This site on a transcriptional repressor from an unclassified Eggerthella is mostly polar. Its two helices and their connecting loop mix acidic and basic side chains with small nonpolar patches, so a binder has to make up for the water it displaces without much hydrophobic surface to bury. The binder here is a nanobody (VHH). All structures and binding effects are computational predictions, with no experimental measurement behind them.

Target sequence: MNKNAQIILDTINASTDHPTAEQVYLHLKERGTKVSMATVYNNLASLYAKGLIRKVAVPGFPDRYDNVTRHDHLVCQNCGRLVDVSLEDFTESIQRDSGAQIISYDLNVTYLCPECTEARVGKDALHN

Starting nanobody: QVQLQESGGGLVQAGGSLRLSCAASGNIPNIIESGWYRQAPGKEREFVAGIYSGGNTDYADSVKGRFTISRDNAKNTVYLQMNSLKPEDTAVYYCAVNRFGSRTSLESYTYWGQGTQVTVSS

Here is the predicted structure of the unmutated complex.
């Protein structure tokens, strides 16, 4: 693993928040590392393909990156806010219901957070 | 306001050792990396050593095997043990703590100390 990839991996594993690629880039830049955003994306893609990090897709917002510790997220479709949730491991139930031996799964639950629900209800009432 | 206070700098002969300390005066949330940078006269500030909140360490190639970074979480203090010092290690050494913002923020923040002078005579 090259040095830039190791710094990126350490940054993601050290974060308690789910950093974007830009936040990772800014950290490397602060350390004086001469990298491009393209290099950061390429390293993130490689780390993801190797199973060393997770990626959380947020529709309409930049992807977020996470350590591989098993945990799940609620993702607000409107504002992109992530909320950590503790759900059980669904591996056995997925295998039972599907009849397949699964290798892995990713669970990201899309919802509308309470703040955005209140704002949408108010906005819809004003327009209707 | 959090402040970082360096100590342990000074004048030392080549081949000698120094131990730098960096104490934080308050709590810094969401720390990614704590570390040391240095700046010699007429040069840009450069990374020296860092320790991630998860415990992994990283070093500039010029100091690998000679410098060791460590952390005492109970004292909120980061240390840099500098052995086999060379005249080219002469610089002002700065403690730095890097953090990310909130979950919805794209900002990163670095807290800097005042700096401590290290001078290595031949």
């Amino acid at each position: 693993m090259n040095k830039n990839a190791q710094i990126i991996l350490d940054t993601i594993n050290a974060s308690t928040d789910h950093p974007t690629a830009e936040q990772v880039y800014l950290h490397l830049k602060e350390r004086g590392t001469k990298v491009s955003m393209a290099t950061v994306y390429n390293n993130l893609a490689s780390l993801y393909a190797k199973g060393l990090i997770r990626k959380v897709a947020v529709p309409g917002f930049p992807d977020r990156y996470d350590n591989v510790t098993r945990h799940d997220h609620l993702v607000c479709q409107n504002c992109g806010r992530l909320v950590d949730v503790s759900l059980e491991d669904f591996t056995e139930s997925i295998q039972r219901d599907s009849g397949a031996q699964i290798i892995s799964y990713d669970l990201n639950v899309t919802y509308l957070c309470p703040e955005c629900t209140e704002a949408r209800v108010g906005k819809d009432a004003l327009h209707n | 306001q959090v402040q970082l206070q360096e100590s342990g700098g000074g004048l030392v002969q080549a081949g000698g050792s120094l131990r730098l300390s960096c104490a934080a005066s308050g709590n810094i949330p969401n720390i990614i990396e704590s570390g040391w940078y240095r700046q010699a006269p007429g040069k840009e500030r450069e990374f020296v050593a860092g320790i991630y909140s998860g415990g992994n360490t990283d070093y500039a190639d010029s100091v690998k095997g000679r410098f060791t970074i460590s952390r005492d979480n109970a004292k909120n203090t980061v240390y840099l043990q500098m052995n086999s010092l060379k005249p080219e290690d002469t610089a002002v050494y700065y403690c730095a703590v890097n953090r990310f913002g909130s979950r919805t923020s794209l900002e990163s923040y670095t807290y800097w100390g005042q700096g401590t002078q290290v001078t290595v005579s031949s």

Numbering runs sequentially along each chain and follows no antibody scheme. Each round mutates the parent, meaning the best design so far, and is compared with it.

## Round 1

Tyr52Ala + Ser105Glu + Leu106Arg scores far below the parent. In CDR2, Tyr52 lies against target Asp10 and Ala14 and hydrogen-bonds to Arg31, while the two CDR3 residues only graze the target. The variant cannot be placed reliably. Losing the aromatic ring is a plausible cause, though the new charges may contribute.

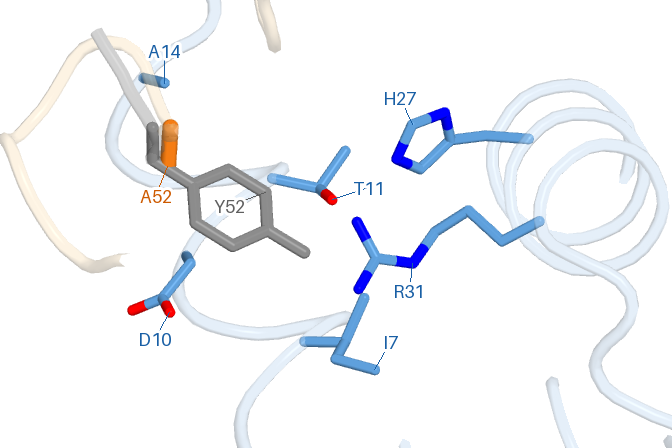
Tyr52Ala near target Asp10, Ala14 and Arg31, with the old side chain gray, the new one orange and target residues blue. Only one of the repeated predictions is pictured each time, with dashes for its possible hydrogen bonds; the description keeps to bonds found in a majority of the models.

## Round 2

Ser53Gly + Asn98Arg + Tyr109Ala ranks worse. The parent's Ser53 hydrogen-bonds to the backbone of target Ala14, its Asn98 touches and hydrogen-bonds to target His27, and its Tyr109 has no lasting contact. Arginine may be too long for the space beside His27, but the variant has no dependable pose to confirm this.

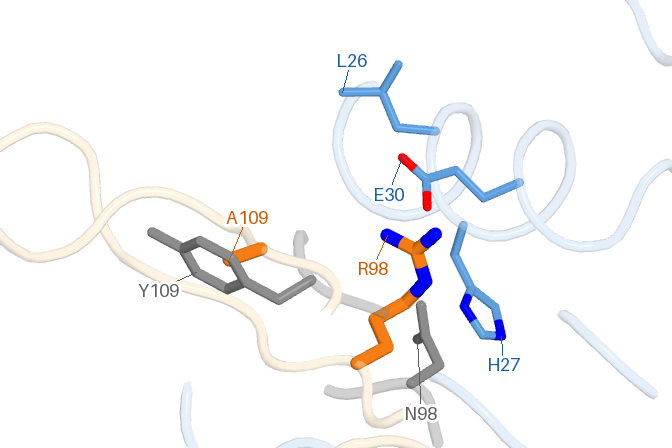
Asn98Arg + Tyr109Ala with target Leu26, His27 and Glu30.

## Round 3

With Ile32Val + Asn98Met + Thr110His, predicted binding is stronger, and this becomes the parent. In CDR1, Val32 keeps target Thr11 and Ser15 but lets go of Ala14. In CDR3, Met98 and His110 rest against target His27 and Glu30 respectively, without their predecessors' hydrogen bonds. Flexible, nonpolar methionine may suit the histidine ring, although no single mutation can be credited.

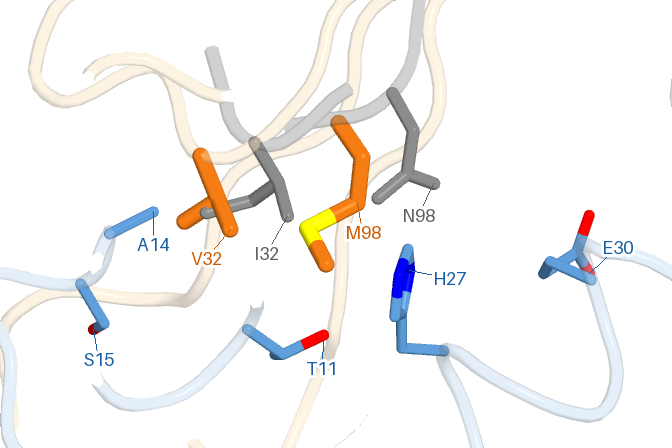
Ile32Val + Asn98Met with target Thr11, Ala14, Ser15 and His27.

## Round 4

Thr104Val + Glu107Phe scores about level with the parent and is not kept. Binder position 104 trades a faint contact with target Cys79 for one with Arg64, and position 107 loses its brush with target Gln23. The added hydrophobic surface apparently finds little to cover.

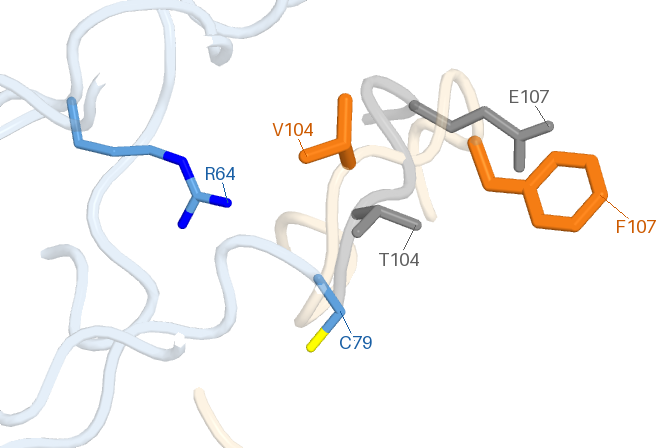
Thr104Val + Glu107Phe with target Arg64 and Cys79.

## Round 5

Val32Leu + Arg103Ile + Ser105Leu weakens predicted binding. The binder's Arg103 forms a salt bridge with target Glu115, outside the main site, despite lying near the like-charged Arg81. Isoleucine gives up that bridge and leans on target Arg64. The larger Leu32 reaches target Ala14 and His27 while binder Met98 loses His27, and Leu105 makes no steady contact. The lost charge or crowding around the histidine could be responsible.

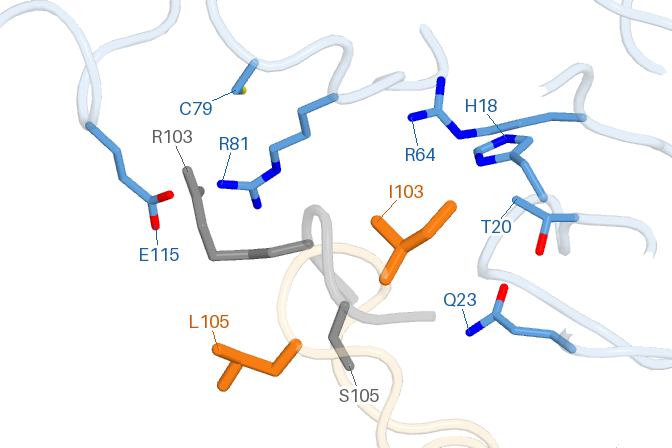
Arg103Ile + Ser105Leu with target Gln23, Arg64, Arg81 and Glu115.

## Round 6

Ile31Leu + Arg103Thr scores below the parent. Either residue at binder position 31 only skims target Ala14. Threonine cannot keep the salt bridge to target Glu115, and binder Glu33 also loses its hydrogen bond to target His27. Together with round 5, this suggests that Arg103 is useful, though neither round isolates it.

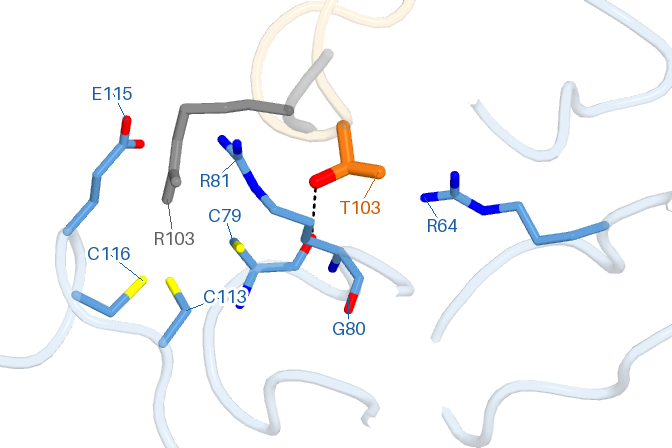
Arg103Thr with target Arg64, Arg81 and Glu115.

## Round 7

Glu33Asp + Asp58Phe ranks far worse. In the parent, Glu33 hydrogen-bonds to target His27 and pairs with Arg31, while Asp58 forms salt bridges with target Lys3 and Arg31. The variant has no reliable pose. Shortening one acid and removing the other probably leaves this basic patch poorly matched.

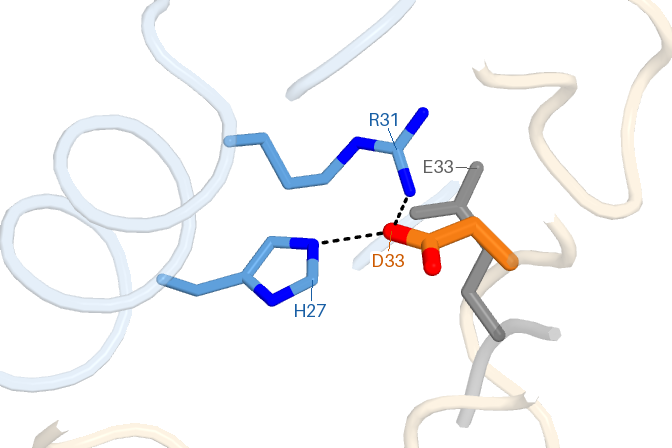
Glu33Asp with target His27 and Arg31.

## Round 8

Predicted binding is far weaker for Tyr52Asp + Leu106Phe. The parent's Tyr52 covers target Asp10, Thr11 and Ala14, so aspartate would both remove the ring and bring a negative charge near Asp10. Phenylalanine adds bulk where binder Leu106 lightly meets target Thr20, Glu22, Gln23 and Leu26. With the variant's placement uncertain, either could matter.

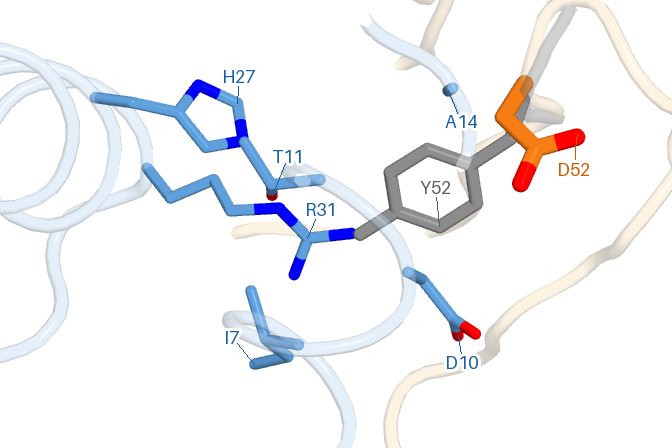
Tyr52Asp, with the variant laid onto the parent's pose, near target Asp10, Thr11, Ala14 and Arg31.

## Round 9

Glu33Ala + Ser53Gly + Leu106Val falls far below the parent, and no trustworthy complex emerges. Alanine cannot make the bonds that binder Glu33 forms with target His27 and Arg31, and glycine lacks the serine hydroxyl beside target Ala14. These losses seem the likeliest cause, although shortening binder Leu106 may add to them.

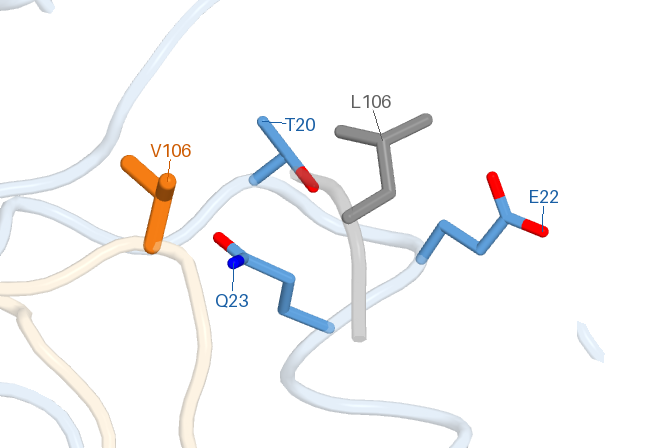
Leu106Val, with the variant overlaid on the parent's pose, near target Thr20, Glu22 and Gln23.

## Round 10

Asp58Asn + Met98Arg + Gly101Leu ranks far worse, with no settled pose. Asparagine removes the charge that pairs with target Lys3 and Arg31, arginine brings a positive charge beside target His27, and leucine adds bulk where glycine skirts target Asp17 and Gln23. A more positive binder surface plausibly suits the basic patch poorly.

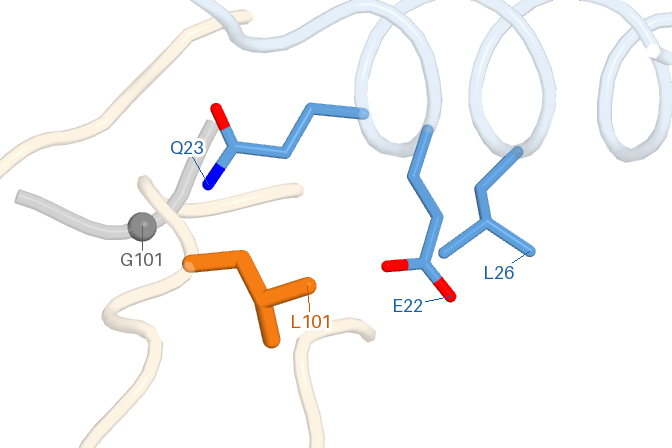
Gly101Leu with target Glu22, Gln23 and Leu26.

## Round 11

Glu33Asp + Asp58Glu scores below the parent. Both charges survive, and Asp33 still bonds to target His27 and Arg31. Glu58 keeps target Lys3 but meets Thr33 in place of Arg31. The pose shifts, and binder Tyr52 moves off target Asp10, Thr11 and Ala14 onto Ile7 and Arg31. The reach of these acids appears to matter as well as their charge.

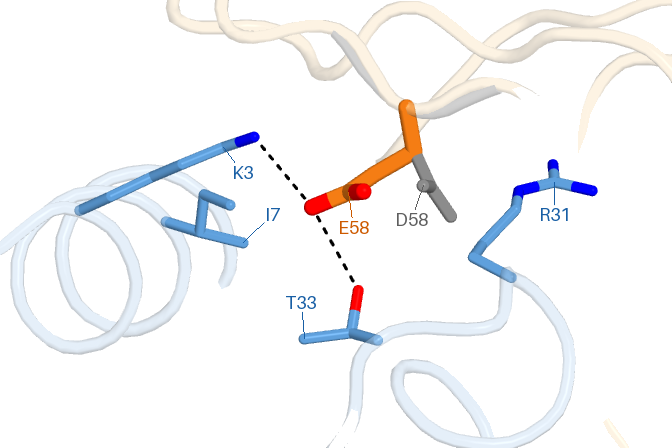
Asp58Glu, with the parent laid onto the new pose, near target Lys3, Ile7, Arg31 and Thr33.

## Round 12

Asn56Leu + Glu107Val makes predicted binding far weaker and leaves the pose unresolved. Leucine cannot replace the hydrogen bond from binder Asn56 to target Asp10. Since binder Glu107 hardly meets the target and is replaced without evident cost in round 4, position 56 is the likelier cause.

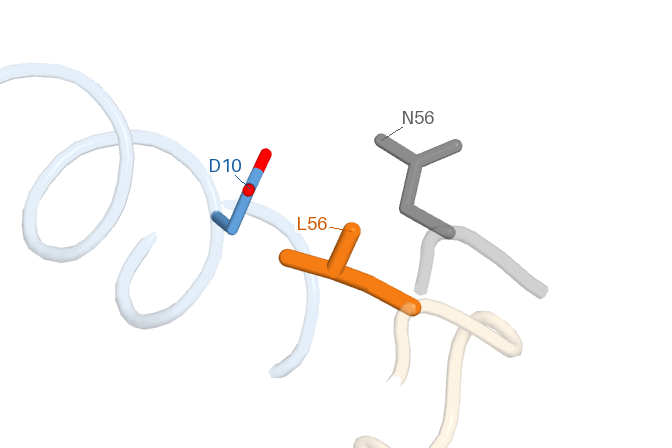
Asn56Leu with target Asp10.

## Round 13

Ser105Ala + Ser108Gly ranks about the same, so the parent stays. Position 105 brushes target Gln23 before and after, and position 108 loses only glancing contacts with target Leu26 and His27. Neither hydroxyl seems to contribute much.

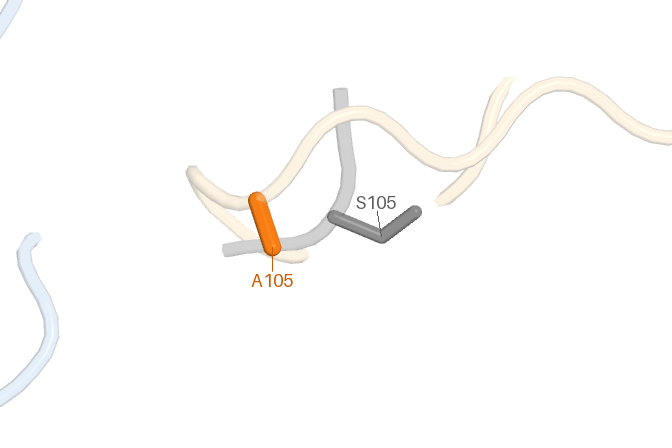
Ser105Ala, with no target residue close enough to draw.

## Round 14

Ile31Arg + Leu106Ile scores far below the parent and cannot be placed with confidence. The original residues make only marginal contact, Ile31 with target Ala14 and Leu106 around target Glu22 and Gln23. The contacts do not explain so large a drop.

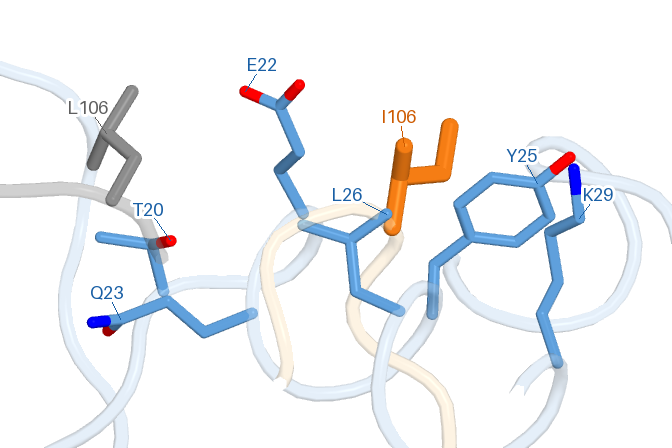
Leu106Ile, with the variant laid onto the parent's pose, near target Thr20, Glu22, Gln23 and Leu26.

## Round 15

Tyr52Phe + Tyr59Val ranks better and is carried forward. Phe52 still covers target Asp10, Thr11 and Ala14 without the hydrogen bond to Arg31, suggesting that the ring matters more than the hydroxyl. Position 59 stays at the fringe of target Lys3. Elsewhere, binder Asn56 settles against target Asp10, and binder Lys64 no longer sits close to the like-charged Lys3. Either mutation could account for the gain.

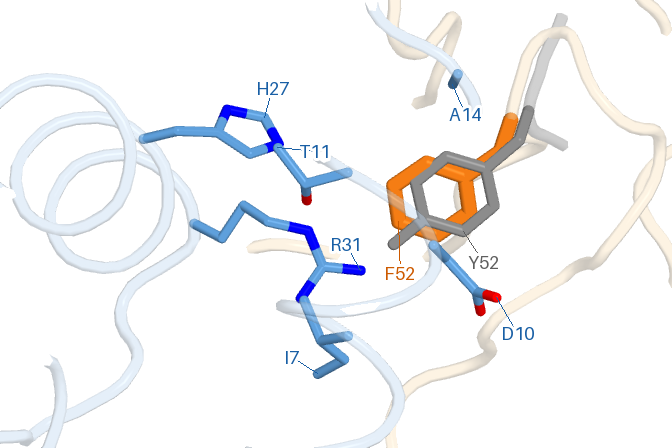
Tyr52Phe with target Asp10, Thr11, Ala14 and Arg31.

## Round 16

Gly101Arg + His110Thr scores above the parent and replaces it. Arg101 makes a backbone hydrogen bond with target Gln23 and lies along Leu26, a contact that suits arginine's long aliphatic stem. The restored Thr110 regains its hydrogen bond to target Glu30. Binder Val32 moves from target Ser15 to His27, and binder Ser53 now touches target Ala14 without a hydrogen bond. Both mutations add interactions, so their shares cannot be separated.

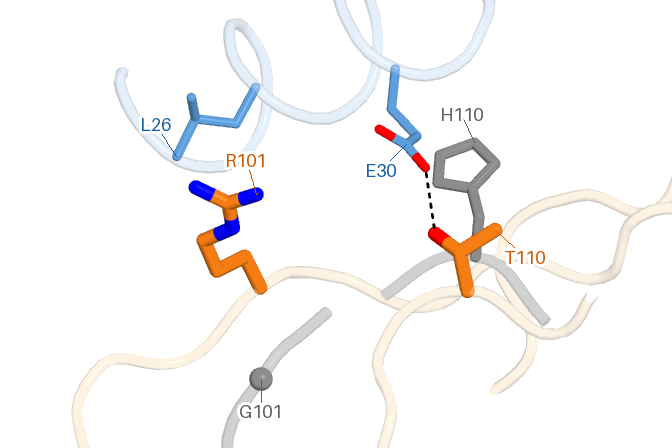
Gly101Arg + His110Thr, with the previous parent laid onto the new pose, near target Leu26 and Glu30.

## Round 17

For Phe52Tyr + Arg101Leu + Ser108Gly, predicted binding is far weaker. Tyr52 and the neighboring Ser53 recover their hydrogen bonds to target Arg31 and Ala14, but Leu101 loses target Leu26 and scarcely reaches Gln23. Binder Val32 also comes away from target His27, while position 108 stays out of steady contact. Undoing parts of rounds 15 and 16 probably explains the drop, which the regained hydrogen bonds do not prevent.

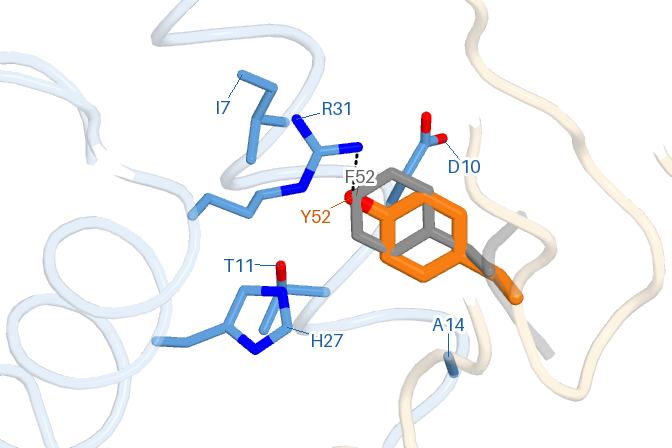
Phe52Tyr with target Asp10, Thr11, Ala14 and Arg31.

## Round 18

Phe52Gly + Ser53Asn + Gly54Glu ranks far worse, with no credible pose. Glycine removes the ring that covers target Asp10, Thr11 and Ala14, and the other mutations put larger side chains near Ala14. Lost packing and an altered CDR2 shape are both plausible causes.

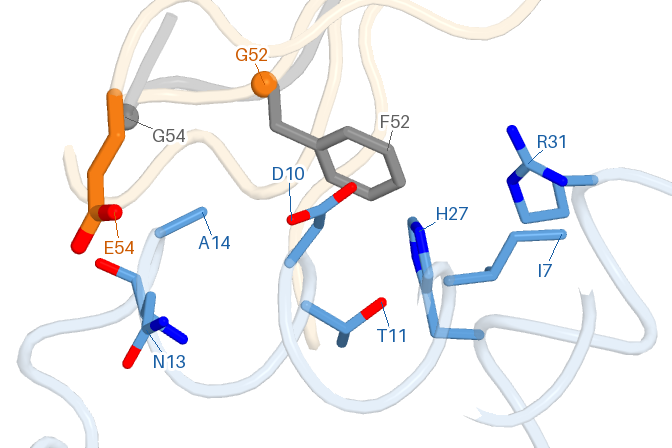
Phe52Gly + Gly54Glu, with the variant overlaid on the parent's pose, near target Asp10, Thr11, Asn13 and Ala14.

## The resulting design

The best design comes from round 16. It carries Ile32Val + Tyr52Phe + Tyr59Val + Asn98Met + Gly101Arg, ranks far better than the start and has a confidently predicted interface.

Final sequence: QVQLQESGGGLVQAGGSLRLSCAASGNIPNIVESGWYRQAPGKEREFVAGIFSGGNTDVADSVKGRFTISRDNAKNTVYLQMNSLKPEDTAVYYCAVMRFRSRTSLESYTYWGQGTQVTVSS

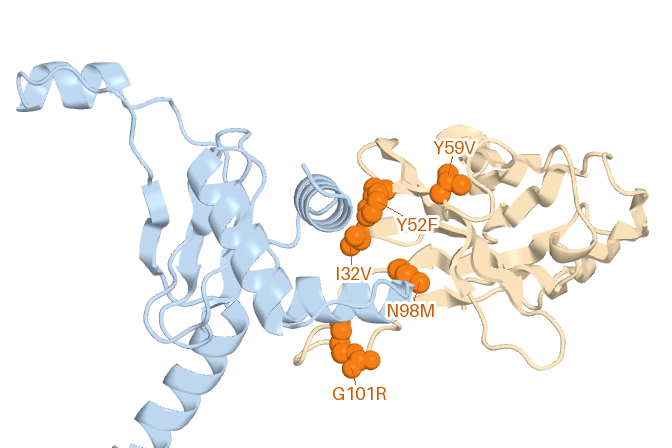
The whole final complex, with the target pale blue, the binder pale orange and side chains that differ from the start as orange spheres.

## What this target wants

The predictions favor acids of the original length facing the target's basic patch: Glu33 for target His27 and Arg31, and Asp58 for target Lys3 and Arg31. Over the first helix they favor an aromatic ring at binder position 52, phenylalanine in the best design, with Asn56 hydrogen-bonding to target Asp10.

Along the second helix, the favored combination surrounds target His27 with nonpolar Val32, Met98 and Phe100, sets Arg101 against target Gln23 and Leu26, and offers Thr110 to target Glu30. Binder Arg103 also seems worth keeping, and pairs with target Glu22 in the final model. The binder's Asn30, Tyr37, Phe47, Asp61 and Phe100 all make contacts, but their importance is untested.

The predictions disfavor designs that lose the ring at 52, neutralize or resize the acids at 33 and 58, or place leucine at 56 or 101 or arginine at 98. Every variant that replaces Leu106 also ranks far worse, despite its light contacts. All these preferences are inferred from mutations made in combination.